The target was a YbaB/EbfC family nucleoid-associated protein from Actinophytocola. Its site comprised a largely hydrophobic helical surface and the adjoining C-terminal tail, and the binder was a 123-residue nanobody (VHH). Nothing was measured experimentally; all structures and outcomes were computational predictions.

Target sequence: MTTGDYTIDSAIARLDALAESVDREARALTGQLAGINQEAAQQKFTAGSPNSSVTATVTGAGKLVGITISGVDRRRPRTEQLSADLTATILAARSKASAAVGERLKKVVPGFFEN

Starting nanobody: QVQLVETGGGLVQAGGSLRLSCVASGGSATIIIMGWFRQAPGKERDFVAGITWSNGPTYYQDSVKGRFTISRDNAKNTVYLQMNSLKPEDTAVYYCKAYLSDTGGTGEEYFVWGRGTLVTVSS

The two are predicted to dock like this:
């Protein structure tokens, strides 16, 4: 075939192949994002207070799903310290979840994080 | 097409709180991710926080973790940034950014920026 032979049928076939390739790539990306969201809903992240008297567990989406409290007198709890420990522990668990999800998202949609 | 409009900026003293809102309107698109960036005077625009739209996983810049909370209202196409324990170094123009998929065609994906809202934190 000569170097200048460009048929309309050949150009149409190349455009169709390009369109199909673009469509496959878009569906793959959408599937990866859906997978990240589904995995995040099932992942668990746990943090504990410094003396391990309080633990908190959240999902990858940050939903609180568990708290444990141990080593305290149930009849006379130190309410201010316990409240502070709970808050800090929940935030620590959410920080772990956020970091894991964020790292996954940077690989899938790096353009979102560019300024 | 889609436009993002930020509101809620203003002047606040250190230790104070502000809540920013960003509404996505116009066009025919599905929101995939929304988030916030900020640009302090003389600096590059930096990522602050993001949220995935369908199930709501969130992620934050380290400097704002524990102080800022991102949330969304899917019915209103709105993302929020609750900013607590504000510091002078949080002073910046805050920009909303969205990752979108066009629902009226090939599903083309694109990013849109808002115009920004100024937050000033005085000491």
């Amino acid at each position: 075939m000569t170097t200048g032979d460009y048929t309309i049928d050949s150009a149409i076939a190349r455009l169709d192949a390009l369109a199909e390739s673009v469509d496959r790539e878009a569906r793959a990306l959408t599937g990866q994002l859906a997978g990240i969201n589904q995995e995040a809903a099932q992942q668990k992240f746990t943090a504990g207070s410094p003396n391990s008297s309080v633990t908190a567990t959240v999902t990858g989406a940050g939903k609180l799903v568990g708290i444990t409290i141990s080593g305290v007198d149930r009849r006379r709890p130190r309410t201010e310290q316990l409240s502070a420990d709970l808050t800090a522990t929940i935030l620590a668990a959410r920080s772990k979840a956020s970091a894991a999800v964020g790292e996954r998202l940077k690989k899938v949609v790096p353009g979102f994080f560019e300024n | 097409q889609v436009q993002l409009v930020e509101t809620g900026g203003g002047l606040v003293q250190a230790g104070g709180s502000l809540r920013l809102s960003c509404v996505a309107s116009g066009g025919s698109a599905t929101i995939i991710i929304m988030g916030w960036f900020r640009q302090a005077p003389g600096k590059e625009r930096d990522f602050v926080a993001g949220i995935t739209w369908s199930n709501g996983p969130t992620y934050y810049q380290d400097s704002v973790k524990g102080r800022f909370t991102i949330s969304r209202d899917n019915a209103k196409n709105t993302v929020y940034l609750q900013m607590n324990s504000l510091k002078p170094e949080d002073t910046a123009v805050y920009y909303c950014k969205a990752y979108l998929s066009d629902t009226g065609g090939t599903g083309e994906e694109y990013f849109v920026w808002g115009r920004g809202t100024l937050v000033t934190v005085s000491s």

Residues were numbered sequentially along each chain, without an antibody numbering scheme. In the starting model, binder Ile33, Phe37, Lys97 and Phe111 surrounded target Phe112, while binder Phe37, Phe47 and Tyr59 met target Phe113. Binder Lys97 also hydrogen-bonded to the backbone of the tail, and binder Glu44 and Arg45 to the target's terminal Asn115. CDR2 lay against the helices, where its Thr52 and Ser54 hydrogen-bonded to target Asn37. Each round edited the template, meaning the best design so far, and was judged against it.

In round 1, the predicted consequence of Gly35→Arg with Tyr99→Phe was weakened binding. In the template, Gly35 of CDR1 had grazed target Phe112, and Tyr99 of CDR3 had rested on target Leu29 and Val109. The variant could not be placed reliably and was discarded. A long, charged arginine may have crowded the target's ring, although its effect could not be separated from the loss of the tyrosine hydroxyl.

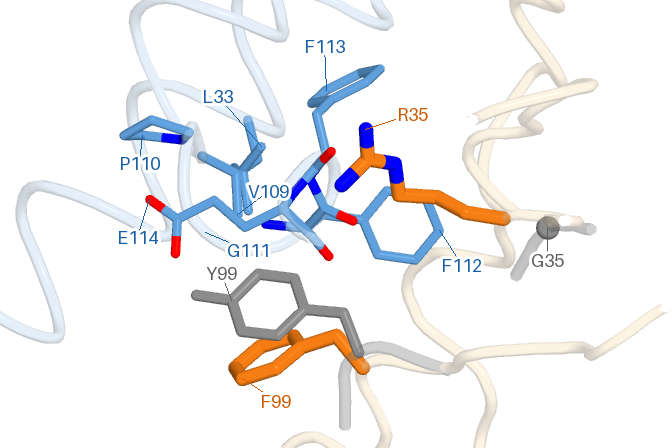
Gly35→Arg and Tyr99→Phe overlaid on the template's pose near target Val109 and Phe112, with old side chains gray, new ones orange and target residues blue. Here and below, any dashes link polar atoms that lie close in one sampled model; some don't hold up in repeat predictions, and the text doesn't count them.

In round 2, the Thr30→Ile change seemed to hurt predicted binding. This CDR1 threonine had made no steady contact with the target, and the variant had no dependable pose, so contacts did not explain the result. Threonine was kept.

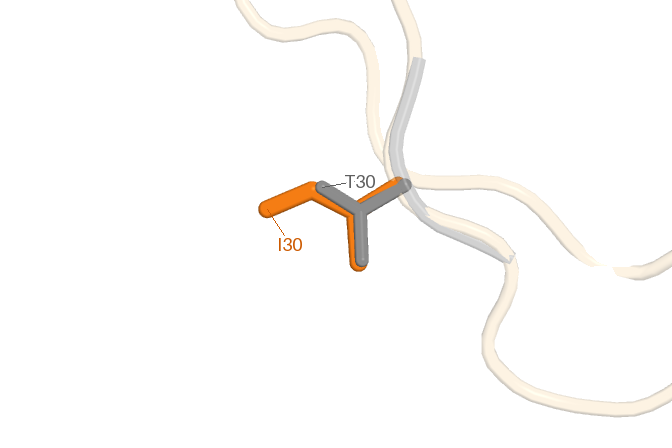
Thr30→Ile overlaid on the template's pose, with no target residue near enough to draw.

Round 3 made Phe111→Asp, and modelled affinity diminished versus the template. The CDR3 phenylalanine had lain against target Val109, Gly111 and Phe112, whereas the aspartate variant gave no trustworthy placement. In this background, the tail probably depended on nonpolar cover that a small, charged side chain could not supply. The starting design remained the template.

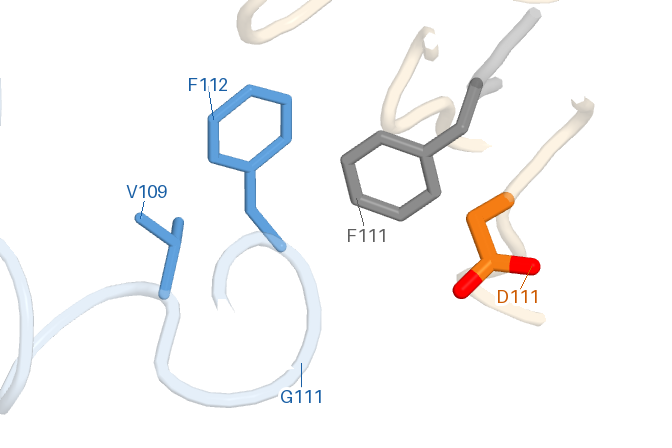
Phe111→Asp beside target Val109, Gly111 and Phe112.

In round 4, the outcome of Tyr59→Pro with Gly107→Tyr was a predicted gain in binding. In CDR2, proline kept the tyrosine's contacts with target Leu105 and Phe113 but gave up Gly102. In CDR3, Tyr107 reached target Val22, where glycine had had no steady partner. Binder Ile32 also gained target Leu29 and binder Pro57 gained target Ile36, while binder Phe111 left target Val109. Wider coverage of the helices may have helped, but neither edit was tested alone. Both entered the template.

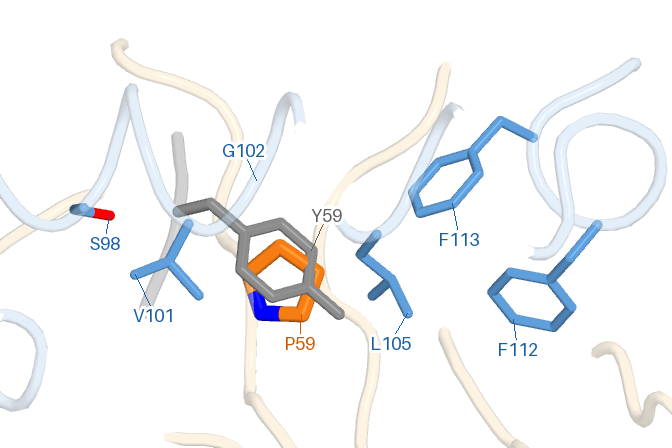
Tyr59→Pro with target Gly102, Leu105 and Phe113.

Round 5 combined Pro59→Gln and Tyr99→Leu, and the computed consequence was greatly weakened binding. Pro59 had touched target Leu105 and Phe113, and Tyr99 target Leu29 and Val109. The variant's position was too uncertain to assign new contacts. A polar glutamine plausibly suited those hydrophobic neighbours poorly, but the pair did not isolate it, and neither edit was retained.

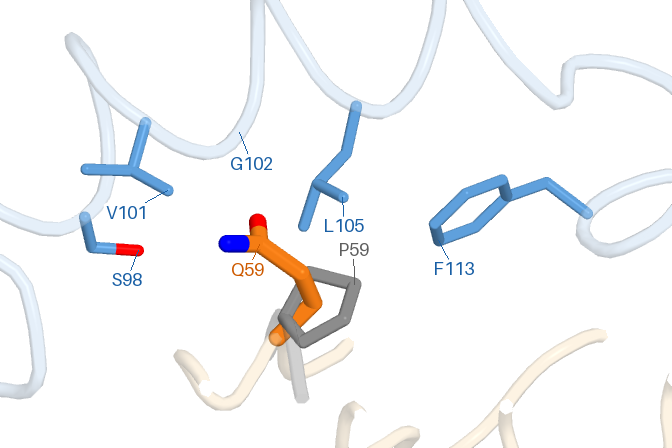
Pro59→Gln near target Val101, Leu105 and Phe113.

In round 6, the Thr52→Trp and Pro57→Ile changes seemed to help predicted binding. Thr52 had by then no steady contact, whereas tryptophan spread across target Leu105, Val109 and Phe113, a patch suited to a broad aromatic ring. Ile57 kept target Val101 and exchanged Ile36 and Leu105 for Ser98.

The pose shifted as well. Binder Ile33 moved from target Val109 to Phe113, binder Phe37 reached target Glu114, and binder Ser54 made a hydrogen bond to target Asn37. Binder Pro59 and Tyr99 lost target Leu105 and Leu29, respectively. Both edits were carried forward, with their separate contributions unresolved.

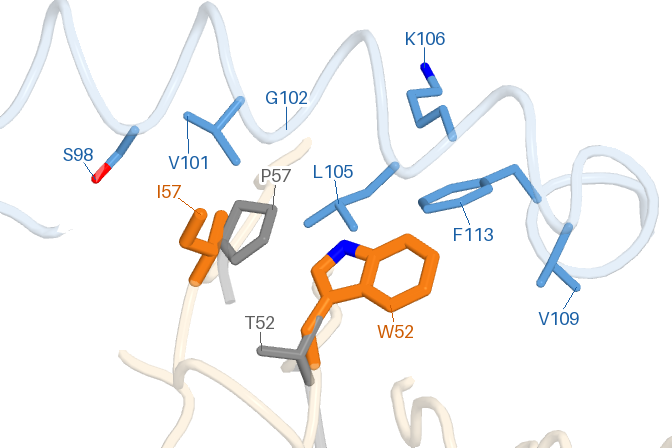
Thr52→Trp and Pro57→Ile near target Val101, Leu105, Val109 and Phe113, with the old binder overlaid on the new pose.

Round 7 paired Ile32→Leu with Ile57→Tyr, and expected affinity fell far below the template's. Ile32 had only brushed target Leu29, Leu33 and Val109, while Ile57 had sat against target Ser98 and Val101. No reliable complex emerged. Either the bulkier tyrosine or the differently branched leucine could have disturbed the fit, and both isoleucines stayed.

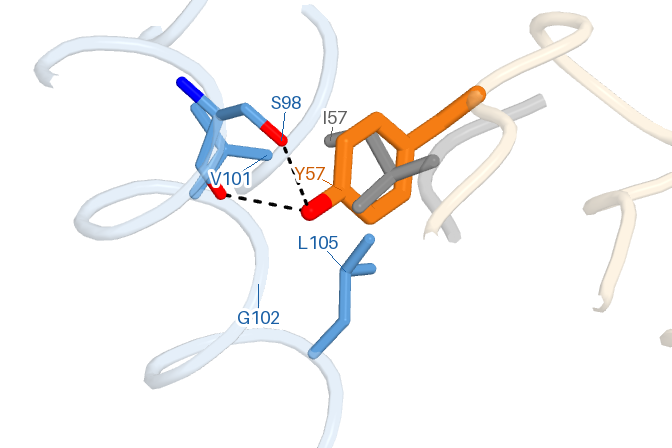
Ile57→Tyr beside target Ser98, Val101 and Leu105.

In round 8, the outcome of Ile33→Tyr with Ala98→Ser was a large loss of modelled binding. Binder Ile33 had contacted target Phe112 and Phe113, and binder Ala98 had lain just within reach of the former. The variant lacked a credible pose and was dropped. Tyrosine may have been too large for the space beside the two rings, though the serine could also have contributed.

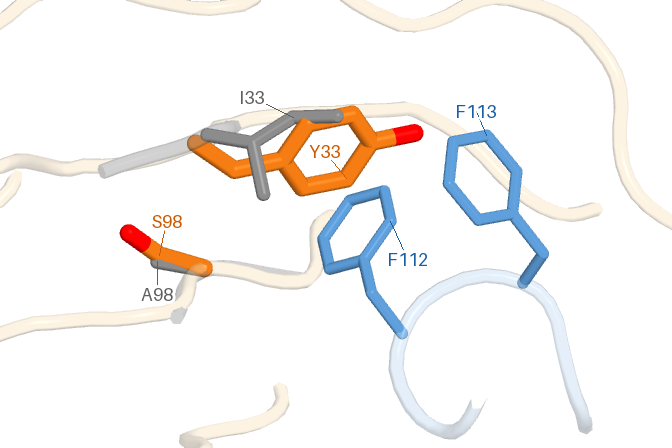
Ile33→Tyr and Ala98→Ser superimposed on the template's pose, with target Phe112 and Phe113.

Round 9 introduced Ile32→Val and Ile33→Ala, with the predicted consequence of much weaker binding. Both edits removed nonpolar bulk, the first from light contacts with target Leu29, Leu33 and Val109, the second from firmer ones with target Phe112 and Phe113. This may have left the interface underfilled, but no dependable structure was available to confirm it. The template was unchanged.

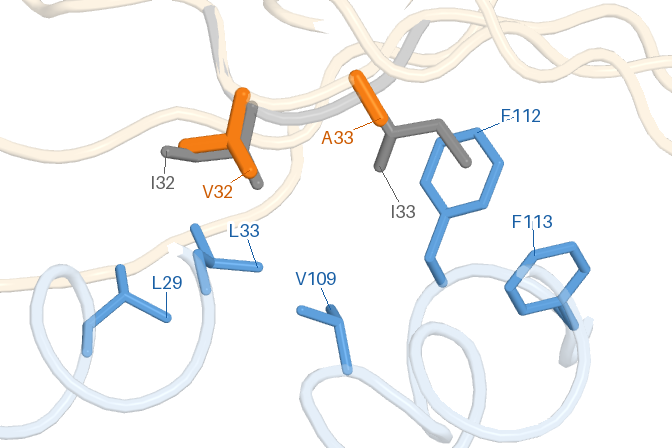
Ile32→Val and Ile33→Ala overlaid on the template's pose, with target Leu29, Leu33, Phe112 and Phe113.

In round 10, the combination of Ile33→Val, Gly35→Leu and Ala98→Val seemed to hurt computed binding badly. All three positions had bordered target Phe112, the glycine and alanine only marginally. The variant could not be positioned with confidence and was set aside. Enlarging the two small residues might have taken space the target's ring needed, or disturbed the nanobody's own packing.

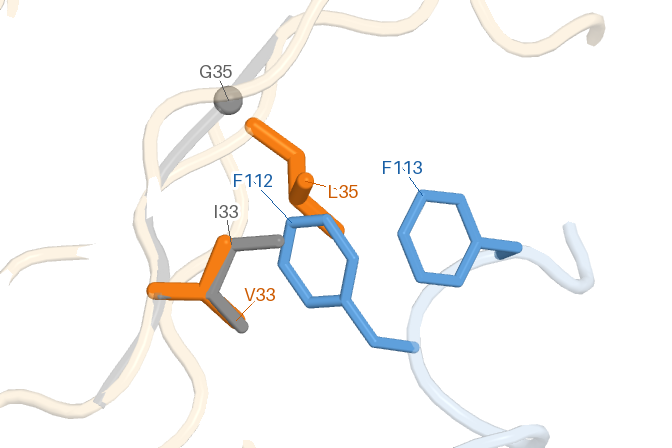
Ile33→Val and Gly35→Leu superimposed on the template's pose beside target Phe112 and Phe113.

Round 11 made Ile33→Asn and Gly35→Asp, and predicted affinity diminished sharply versus the template. An amide replaced the hydrocarbon against target Phe112 and Phe113, and a carboxylate replaced the glycine nearby. Burying such groups without polar partners costs them their hydration, a likely penalty here, although the new contacts could not be determined. Neither edit was kept.

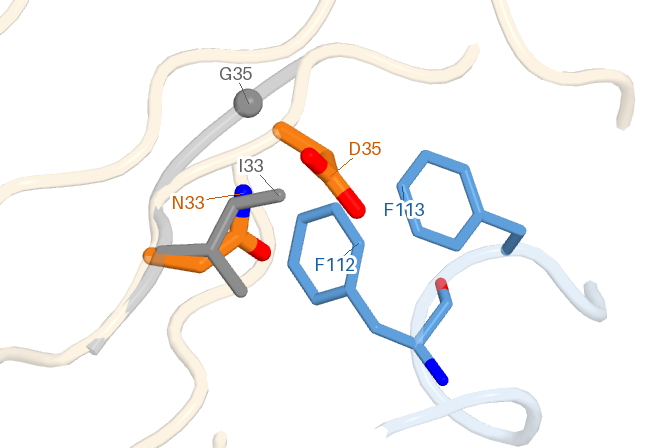
Ile33→Asn and Gly35→Asp overlaid on the template's pose beside target Phe112 and Phe113.

In round 12, the outcome of Met34→Leu with Tyr99→Pro was a large predicted loss of binding. Met34 had skimmed target Phe112, and Tyr99 had leaned on target Val109. The variant had no convincing placement and was abandoned. Proline restricts the backbone and lacks an amide hydrogen, so it may have distorted CDR3, while the leucine could have altered the nanobody's core.

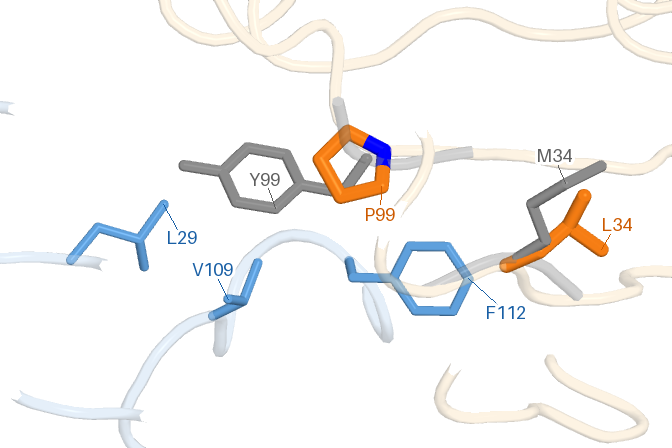
Met34→Leu and Tyr99→Pro superimposed on the template's pose, with target Leu29, Val109 and Phe112.

In round 13, the modelled consequence of Ser54→Ile was strengthened binding. Serine had hydrogen-bonded to target Asn37. Isoleucine instead packed against both that residue and target Leu33, and the neighbouring binder Asn55 also settled against the asparagine. Because this edit stood alone, it suggested that nonpolar contact here was worth more than a hydrogen bond for which water could compete. Ile54 joined the template.

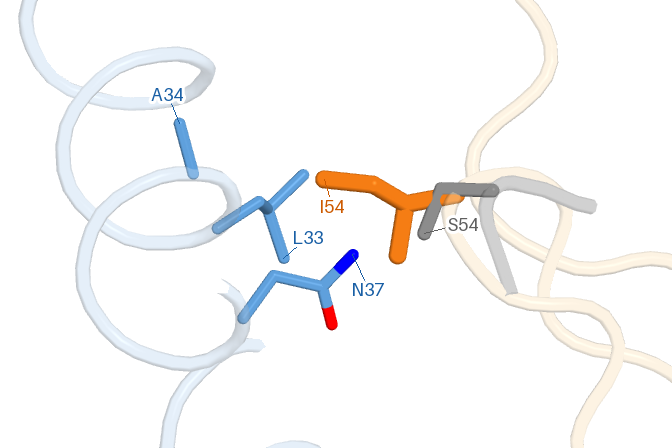
Ser54→Ile with target Leu33, Ala34 and Asn37.

In round 14, the Trp52→Asp and Ile57→Phe changes appeared to hurt predicted binding severely. Tryptophan had spanned target Leu105, Lys106, Val109 and Phe113, of which aspartate kept only Leu105. Phe57 retained target Val101 and added Ile36 and Asn37. Among other rearrangements, binder Ile33 traded target Phe113 for Val109, binder Glu109 lost target Leu29, and the backbone of binder Thr58 gained a hydrogen bond to target Ser98. The added contacts probably could not offset losing the indole from a hydrophobic patch, though neither edit was isolated. The template stood.

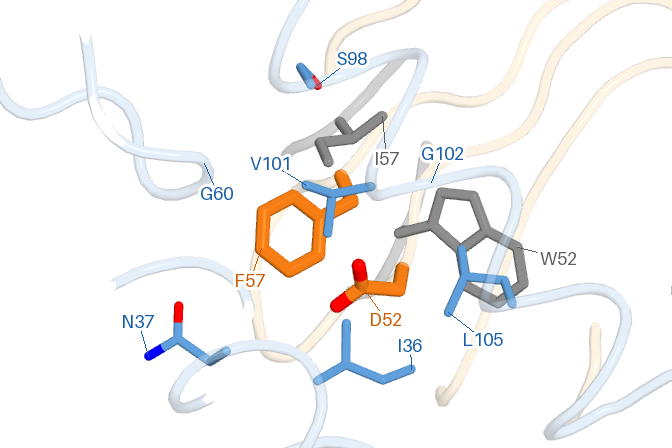
Trp52→Asp and Ile57→Phe near target Ile36, Asn37, Val101 and Leu105.

Round 15 tested Ile57→Val with Tyr107→Leu, and computed affinity dropped relative to the template. Valine touched target Leu105 in place of Val101. Tyr107 had lain along target Val22, Glu25 and Ala26, whereas leucine made only glancing contact with that stretch. The smaller side chains may have reached the helices less effectively, and neither was adopted.

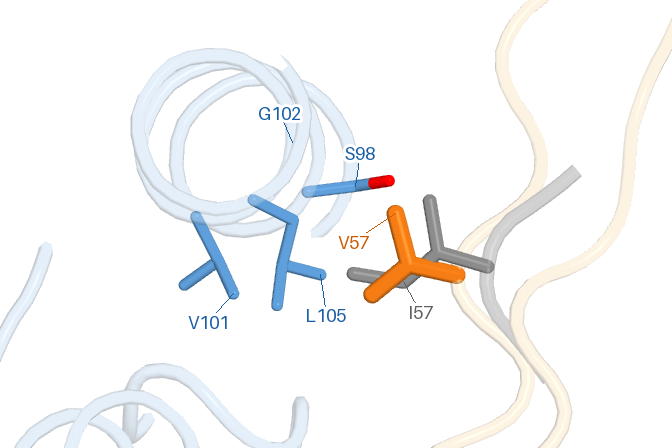
Ile57→Val beside target Val101 and Leu105.

In round 16, the outcome of Ile54→Phe with Tyr99→Ala was a steep loss of expected binding. Phe54 kept target Leu33 and Asn37 and added Leu105, but binder Asn55 lost its hydrogen bond and packing with target Asn37, and binder Trp52 lost target Lys106. Ala99 touched target Phe112 instead of Val109. The new ring may have displaced its CDR2 neighbours, or alanine may have left too little bulk in CDR3. Both edits were discarded.

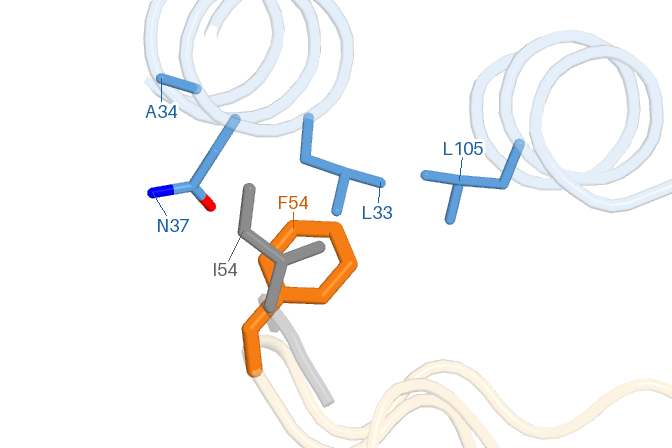
Ile54→Phe with target Leu33, Asn37 and Leu105.

Round 17 brought together Tyr99→Leu, Ser101→Glu and Phe111→Asp, and the predicted consequence was stronger binding. Leu99 held the tyrosine's contact with target Val109 and added Leu29 and Phe112. Ser101 had scarcely reached target Leu29, whereas glutamate lay against target Leu29 and Thr30, hydrogen-bonding to the backbone of both and to the threonine side chain. Asp111 kept only a faint touch on target Phe112. Elsewhere, binder Lys97 lost its hydrogen bonds to target Gly111 and Glu114, binder Trp52 gained target Leu33, and binder Tyr107 exchanged target Val22 for Ala28.

All three edits entered the template, although Phe111→Asp had been unfavourable alone in round 3 and Tyr99→Leu had belonged to the losing pair in round 5. The new contacts around target Leu29 may have reduced dependence on the tail, but no single edit could be credited.

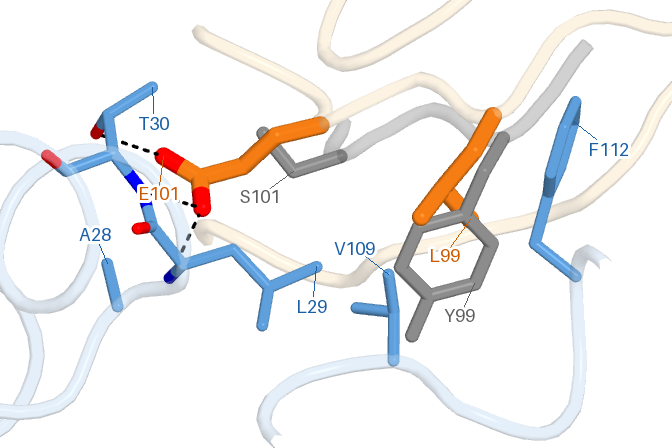
Tyr99→Leu and Ser101→Glu with target Leu29, Thr30, Val109 and Phe112.

In round 18, the Tyr107→Phe change seemed to do essentially nothing to predicted binding. Both rings rested on target Glu25 and Ala28, suggesting that the hydroxyl contributed little. The template kept its tyrosine.

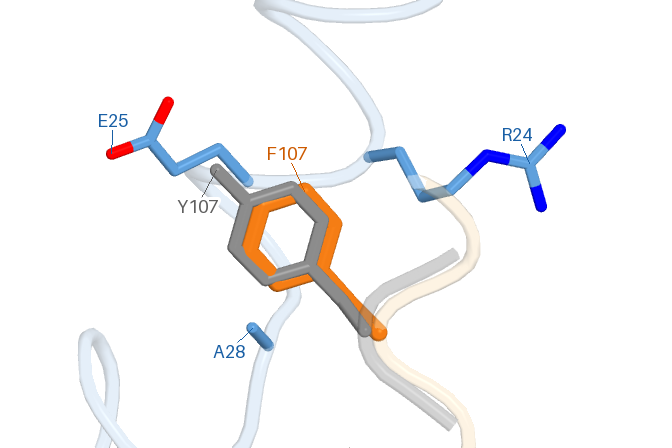
Tyr107→Phe beside target Arg24, Glu25 and Ala28.

Round 19 made Ile57→Val and Lys97→Arg, and modelled affinity diminished versus the template. Valine lost target Val101 and only grazed target Ser98 and Gly102. Arginine reproduced the lysine's packing on target Phe112 and its hydrogen bond to that backbone. However, binder Phe37 lost target Phe113, binder Trp52 lost target Lys106, and binder Glu101 lost its hydrogen bond to target Leu29. Either edit could have loosened the fit, and neither was retained.

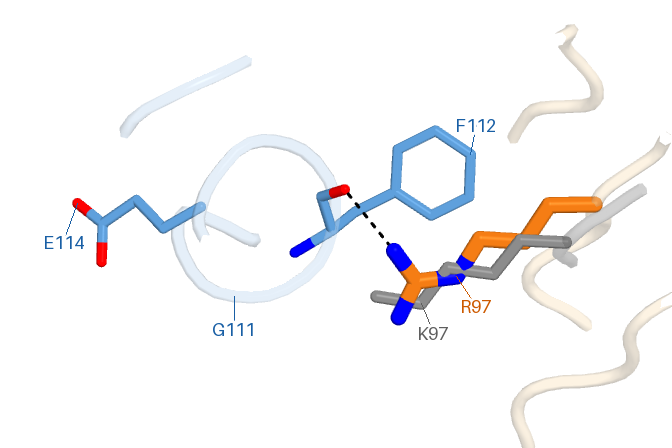
Lys97→Arg with target Gly111, Phe112 and Glu114.

The best design overall was the template from round 17, which had a confidently modelled interface and was predicted to bind far better than the starting nanobody. It carried Thr52→Trp, Ser54→Ile, Pro57→Ile, Tyr59→Pro, Tyr99→Leu, Ser101→Glu, Gly107→Tyr and Phe111→Asp.

Final nanobody: QVQLVETGGGLVQAGGSLRLSCVASGGSATIIIMGWFRQAPGKERDFVAGIWWINGITPYQDSVKGRFTISRDNAKNTVYLQMNSLKPEDTAVYYCKALLEDTGGTYEEYDVWGRGTLVTVSS

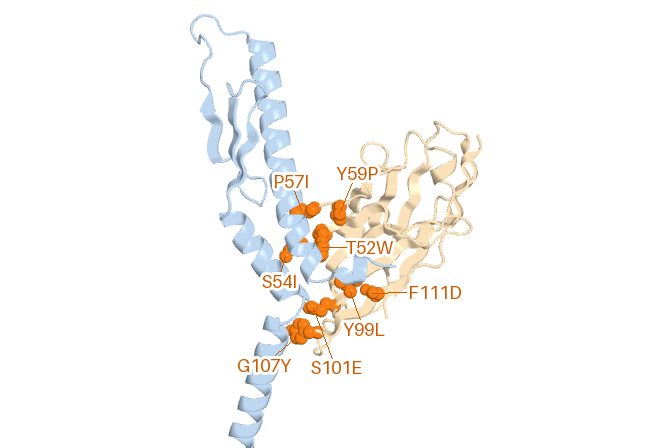
The final complex, with the target pale blue, the binder pale orange and side chains that differed from the start as orange spheres.

Taken together, the predictions favoured a binder that enclosed target Phe112 and Phe113 in nonpolar side chains and extended onto the helices. Binder Ile33, Phe37, Phe47, Pro59 and Leu99 lined that enclosure, with Lys97 and Arg45 hydrogen-bonding to the tail. In CDR2, they favoured a broad aromatic at position 52 to bridge target Leu33, Leu105, Val109 and Phe113, and isoleucines at 54 and 57 against target Leu33 and Val101, respectively. In CDR3, they favoured a hydrogen-bond acceptor, glutamate, at 101 facing target Leu29 and Thr30, and either tyrosine or phenylalanine at 107.

The changes to avoid were inferred mostly from combined edits and were correspondingly less certain. The predictions disfavoured replacing binder Ile33, enlarging Gly35, putting aspartate at 52 or glutamine at 59, placing rings at 54 or 57, shortening 57 to valine, and using proline or alanine at 99. Isoleucine at binder position 30 was unfavourable for no evident reason, and giving up the ring at binder position 111 was tolerated only in a design that had gained contacts elsewhere.